# Designing a nanobody against a DUF3168 protein

The target was a DUF3168 domain-containing protein from Alphaproteobacteria, and the sequence used may represent just one domain of it.

Target sequence: MQIVTQILQLAGPRAEFLRHSERPWSSATFAGARHTVALTFQGNEAIEAGEQFIEALADHEFVIPGHLVADAALRGSDHVNGAPPRLSVEIEILLLDDI

Starting nanobody: EVQLVESGGGLVQPGGSLRLSCAASGFTFDDYDMYWVRQAPGKGLEWVATISYSGSFIYYVDSVKGRFTISRDNAKKSLYLQMNSLRAEDTAVYYCAREIDDDDEFDPDWHARLYRGQGTLVTVSS

The site lay mostly on the target's beta strands. One stretch ran from Phe17 to Pro24, with His35 nearby, while another part included Arg75 to Asp78, Glu90 and Glu92.

All structures and outcomes here were predicted by computation, not measured in experiments. Each variant was made from the best design so far, called the reference, and compared with it. Numbering is sequential along each chain rather than following an antibody scheme, and residues below belong to the nanobody unless identified as the target's.

## 1. Tyr32 to Asp, Asp33 to Asn, Phe57 to Leu

With these changes, predicted binding came out far weaker than for the starting design. Asp33 had hydrogen-bonded to the backbone of target Glu22, Phe57 had rested against target Met1, His20, Glu22 and His35, and Tyr32 had grazed target Arg23. The variant could not be placed confidently on the target, and no single change could be blamed.

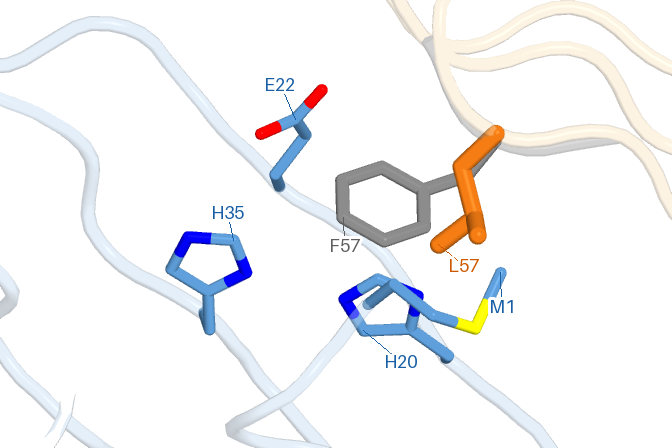
Phe57 to Leu overlaid on the earlier pose, with the old side chain gray, the new one orange, and target Met1, His20, Glu22 and His35 blue. The close-ups each come from a single predicted structure, whose polar contacts are dashed; the text goes by what most predictions agree on, which may be fewer bonds.

## 2. Tyr53 to Met, Phe57 to Arg, Tyr59 to Asn

With these CDR2 changes in place, the binder was predicted to underperform the reference badly. Alongside Phe57, Tyr53 had covered target Glu22 to Pro24, while Tyr59 had touched target Phe17 and hydrogen-bonded to target His20. No reliable pose emerged, perhaps because removing these rings took away the broad surfaces that lay against the strand.

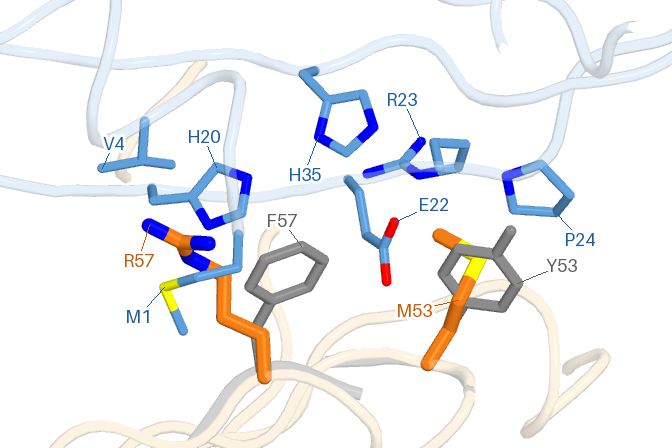
Phe57 to Arg and Tyr53 to Met on the earlier pose, near target His20, Glu22, Arg23, Pro24 and His35.

## 3. Asp31 to Tyr, Trp110 to Gln

Versus the reference, this pair was predicted to bind far worse. Asp31 had sat against target Pro24 and Trp110 against target Arg19, but the new contacts were uncertain. Tryptophan offers arginine a flat aromatic face that glutamine lacks, although either change could have caused the drop.

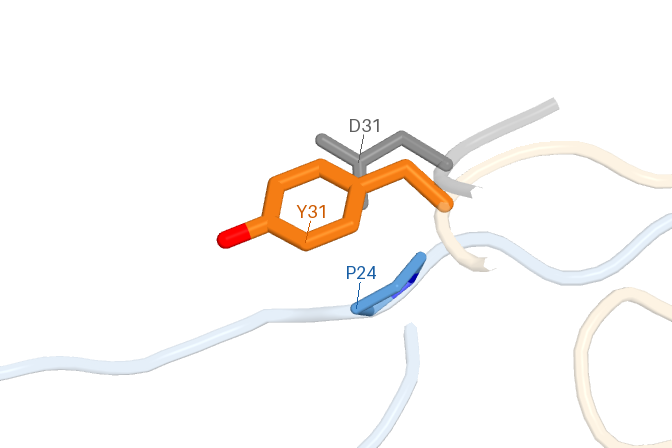
Asp31 to Tyr beside target Pro24.

## 4. Phe106 to Arg

For the Phe106 to Arg variant, computed binding strength shrank sharply. This CDR3 ring had spread across target Ala38, Ser77, Asp78 and Ser88 to Glu90, and its replacement left no trustworthy pose. A long, positive side chain may have been hard to accommodate on that patch, close to target Arg75.

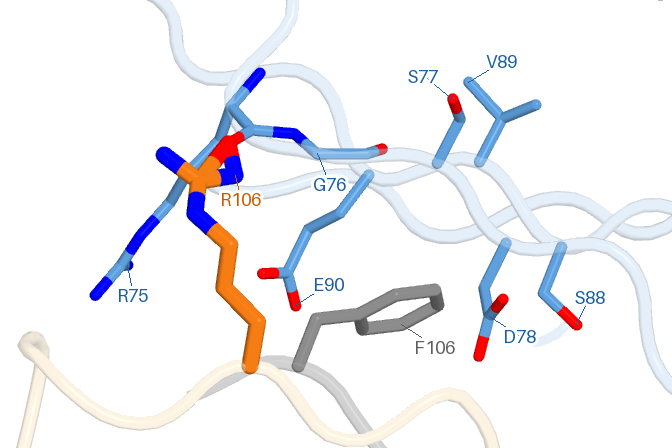
Phe106 to Arg with target Arg75 to Asp78 and Ser88 to Glu90.

## 5. Ser56 to Leu

With Ser56 changed to Leu, predicted binding came out about equal to the reference. Serine had only brushed target Glu22, and leucine found no lasting contact, suggesting a peripheral position. The change was not kept.

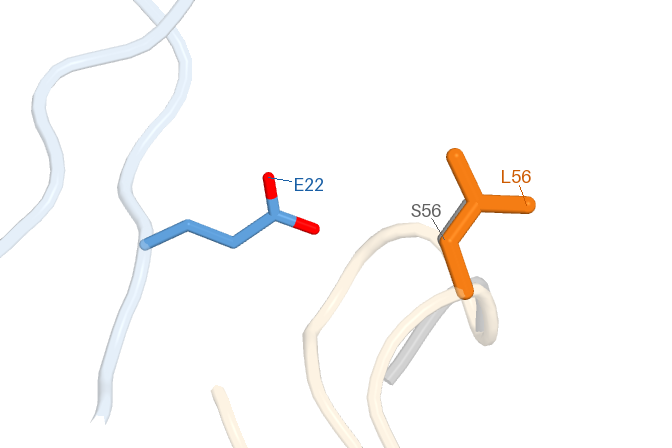
Ser56 to Leu near target Glu22.

## 6. Ser54 to Asn, Pro108 to Gln, Trp110 to Tyr

Carrying these changes, the binder was expected to fall far short of the reference. Ser54 had hydrogen-bonded to target Glu22, Pro108 had leaned on target Asp78 and Ser88, and Trp110 had met target Arg19. The variant's placement was uncertain, so it was unclear which contacts suffered.

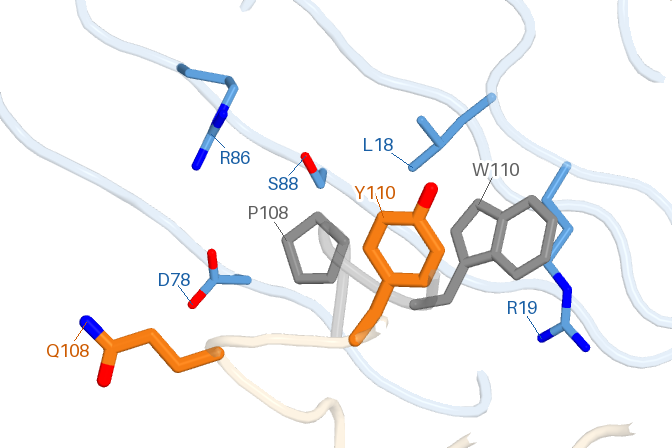
Pro108 to Gln and Trp110 to Tyr on the earlier pose, near target Arg19, Asp78 and Ser88.

## 7. Asp31 to Tyr, Phe57 to Trp, Phe106 to Lys

Against the reference, this combination bound far worse in the prediction, and no convincing pose was found. Lysine put a positive charge at position 106, as arginine had. That may have been enough, but the bulkier side chains facing target Pro24 and His20 could also have contributed.

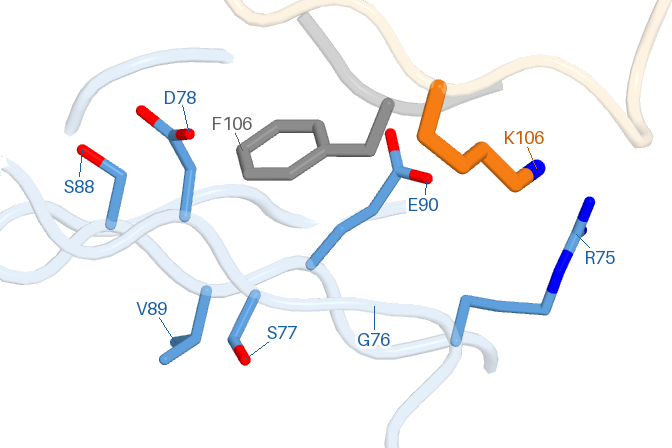
Phe106 to Lys on the earlier pose, with target Arg75 to Asp78 and Ser88 to Glu90.

## 8. Tyr53 to Asn, Trp110 to Tyr

For this variant, modelled binding strength fell steeply. Both changes shrank side chains that had lain against the target, Tyr53 on its Glu22 to Pro24 stretch and Trp110 on its Arg19. Lost packing was a plausible cause, though there was no dependable pose to check.

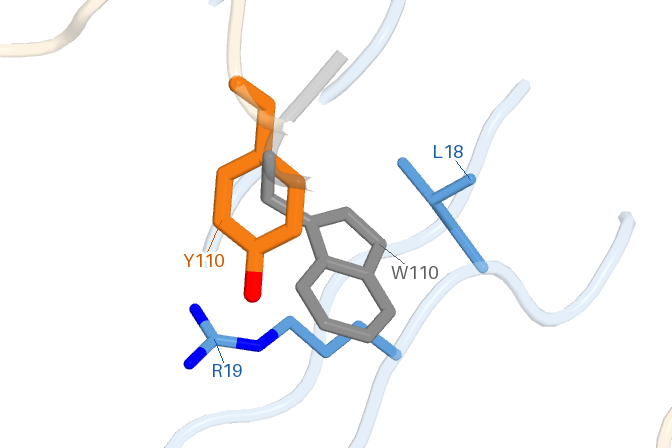
Trp110 to Tyr on the earlier pose, beside target Leu18 and Arg19.

## 9. Glu99 to Asp

With Glu99 shortened to Asp, computed binding came out roughly level with the reference. Glutamate had formed salt bridges with target Arg19 and Arg23, whereas aspartate reached only Arg19. The bridge to target Arg23 therefore seemed to add little. The starting design remained the reference.

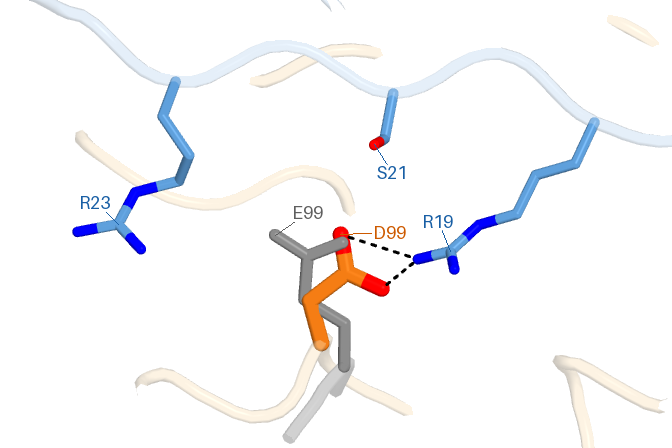
Glu99 to Asp with target Arg19, Ser21 and Arg23.

## 10. Gly55 to Arg, Ser56 to Lys, Ile100 to Phe

With these changes in place, the binder was predicted to outbind the reference. Neither Arg55 nor Lys56 held a steady target contact, and Phe100 only skimmed target Arg23, as isoleucine had. Glu99 also lost its salt bridge to that arginine. The contacts did not explain the gain, but all three changes were carried into the new reference.

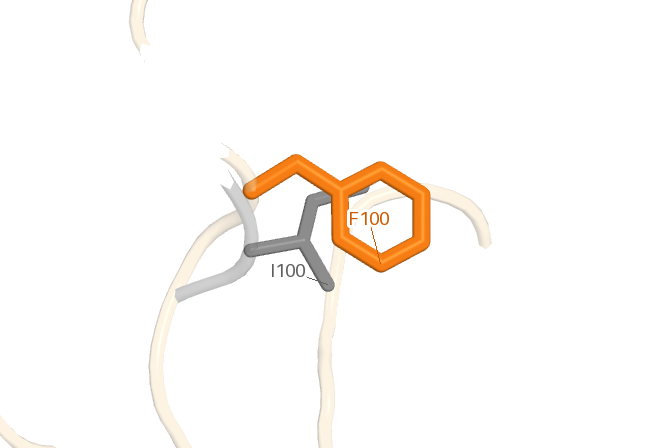
Ile100 to Phe, with no target residue close enough to draw.

## 11. Tyr32 to Asp, Phe106 to Thr, Pro108 to Arg

Versus the new reference, this variant was predicted to bind about equally well. Asp32 gave up tyrosine's contact with target Arg23, and Thr106 lost the ring's packing on target Gly76 to Asp78 and Glu90. Arg108 touched target Gly76 instead of Asp78 and Ser88, while Glu99 lost its bridge to target Arg19.

Phe106 thus appeared replaceable in this setting, possibly because the other changes compensated. The variant was not adopted.

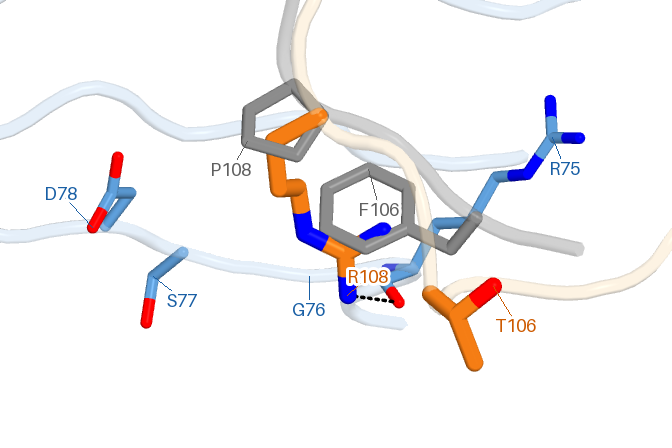
Phe106 to Thr and Pro108 to Arg near target Arg75 to Asp78, with the old binder overlaid on the new pose.

## 12. Tyr32 to Gln

For the Tyr32 to Gln variant, predicted binding strength grew. Tyrosine had pressed against target Arg23, whereas glutamine had no stable partner on the target. Elsewhere, Phe106 gained contact with target Arg75, and Glu99 lost its bridge to target Arg19. The benefit may have been indirect, with the loops settling differently once the ring was gone. Gln32 joined the reference.

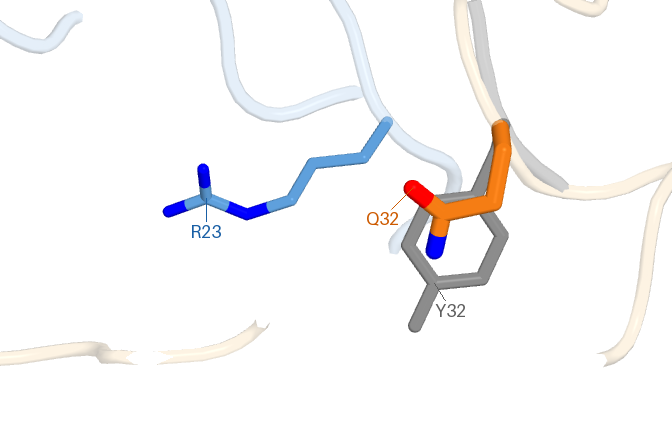
Tyr32 to Gln near target Arg23.

## 13. Tyr35 to Phe, Asp107 to Asn

With this pair, modelled binding came out stronger than for the reference. Position 35 still only grazed target Ser21, and position 107 still made no regular contact. However, Glu99 gained a hydrogen bond to target Ser21, and the backbone of Phe100 gained one to target Arg23. Removing a hydroxyl, a charge or both may have helped CDR3 settle against the strand. Both changes were kept.

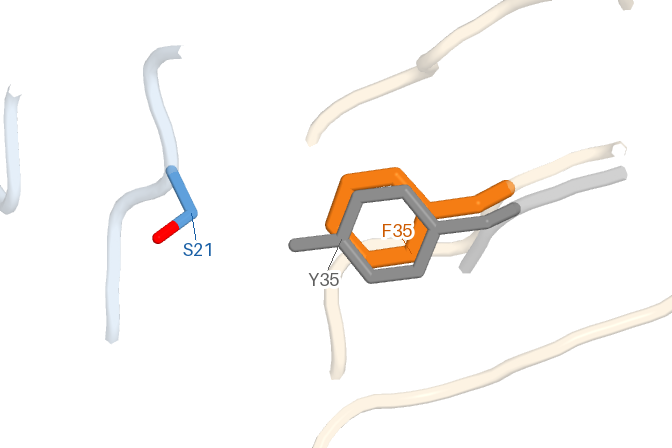
Tyr35 to Phe near target Ser21.

## 14. Tyr59 to Met, Pro108 to Asn, Arg113 to Ser

With these changes made, the binder was predicted to trail the updated reference by a wide margin. Tyr59 had engaged target Phe17 and His20, and Pro108 had touched target Asp78. Arg113 had formed a salt bridge with target Glu90, despite sitting near target Arg75. No clear pose remained, and losing the tyrosine's hydrogen bond or the salt bridge could have contributed.

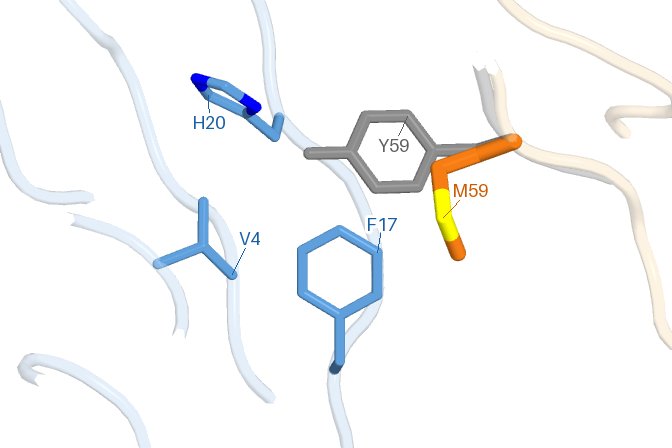
Tyr59 to Met on the earlier pose, with target Val4, Phe17 and His20.

## 15. Asp31 to Lys, Ser54 to Gly, Phe100 to Trp

Compared with the reference, this variant was expected to bind far worse. Lys31 still touched target Pro24, but Gly54 lost the hydrogen bond to target Glu22, and Trp100 lost the backbone bond to target Arg23. Ser52 also let go of target Glu22, while Phe57 picked up target Met1. The loss of hydrogen bonds along the strand seemed the likeliest cause.

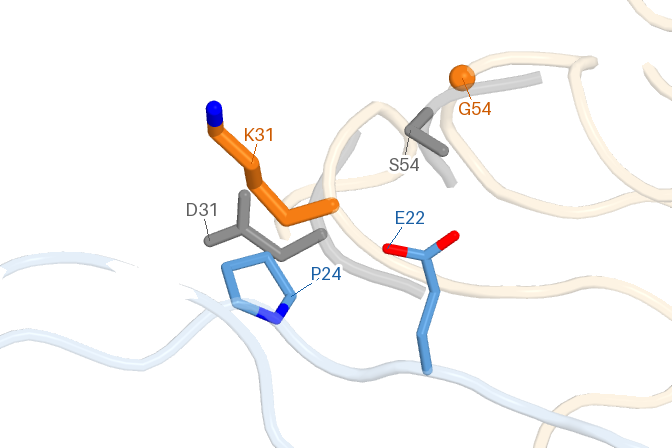
Asp31 to Lys and Ser54 to Gly with target Glu22 and Pro24.

## 16. Ser52 to Arg

For the Ser52 to Arg variant, computed binding strength dropped heavily. Serine had nestled against target Glu22 and hydrogen-bonded to it. Arginine might seem a natural partner for glutamate, but the variant had no reliable placement, probably because the side chain was too large for the space.

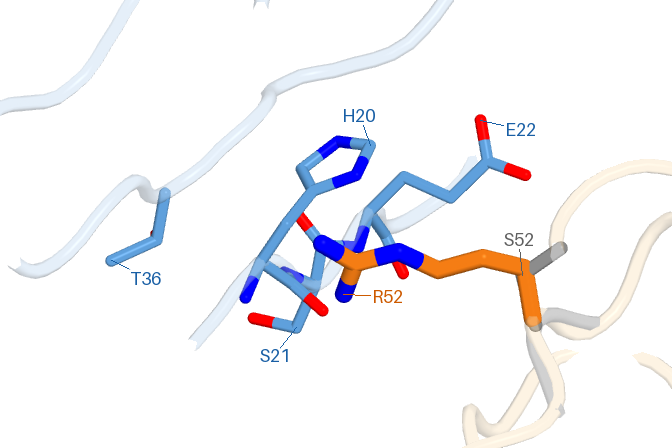
Ser52 to Arg on the earlier pose, near target His20, Ser21, Glu22 and Thr36.

## 17. Asp33 to Ala, Phe57 to Tyr

With these two changes, predicted binding came out far weaker than for the reference. Ala33 kept contact with target Ser21 and removed a negative charge near target Glu22, but lost the hydrogen bond to that residue's backbone. Tyr57 preserved the ring's contacts and added target Met1. This pointed toward the lost bond, though the extra hydroxyl at position 57 could not be ruled out.

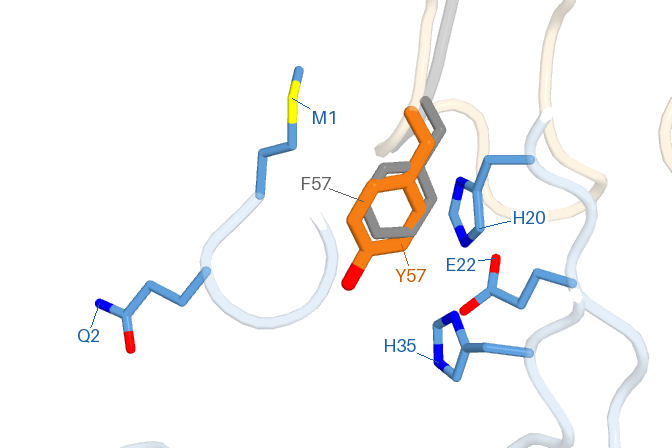
Phe57 to Tyr with target Met1, Gln2, His20, Glu22 and His35.

## What this target wants from a binder

The best design was variant 13, which differed from the start by Gln32, Phe35, Arg55, Lys56, Phe100 and Asn107. It was predicted to bind far better than the starting nanobody, with moderate confidence in its modelled interface.

Final nanobody: EVQLVESGGGLVQPGGSLRLSCAASGFTFDDQDMFWVRQAPGKGLEWVATISYSRKFIYYVDSVKGRFTISRDNAKKSLYLQMNSLRAEDTAVYYCAREFDDDDEFNPDWHARLYRGQGTLVTVSS

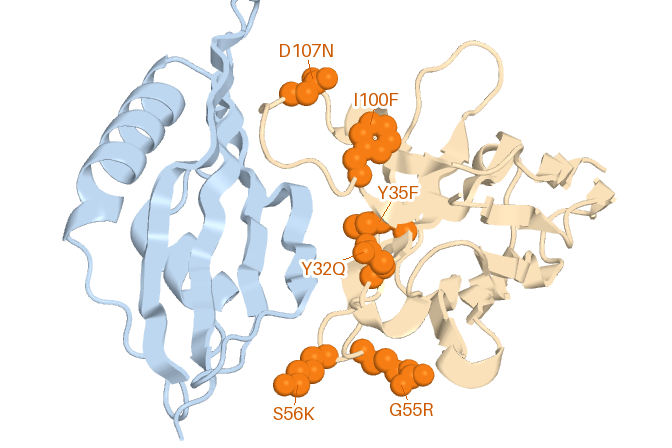
The final complex, with the target pale blue, the binder pale orange and side chains that differ from the start as orange spheres.

The predictions favored small polar side chains around target Glu22, with Ser52 and Ser54 hydrogen-bonding to it and Asp33 bonding to its backbone. Glu99 and the Phe100 backbone extended this network to target Ser21 and Arg23, while Glu99's original salt bridges appeared dispensable. Aromatic Tyr53, Phe57, Tyr59 and Trp110 covered the same stretch, although none was changed alone. On the other part of the site, the favored design placed Phe106 against target Arg75 to Ser77, Pro108 against target Asp78, and Arg113 in a salt bridge with target Glu90.

The predictions argued against arginine at positions 52 and 106, and against combinations that stripped the aromatic cover or the hydrogen bonds around target Glu22. The predicted gains came from keeping that core and adjusting nearby positions, where the new side chains made little direct contact with the target.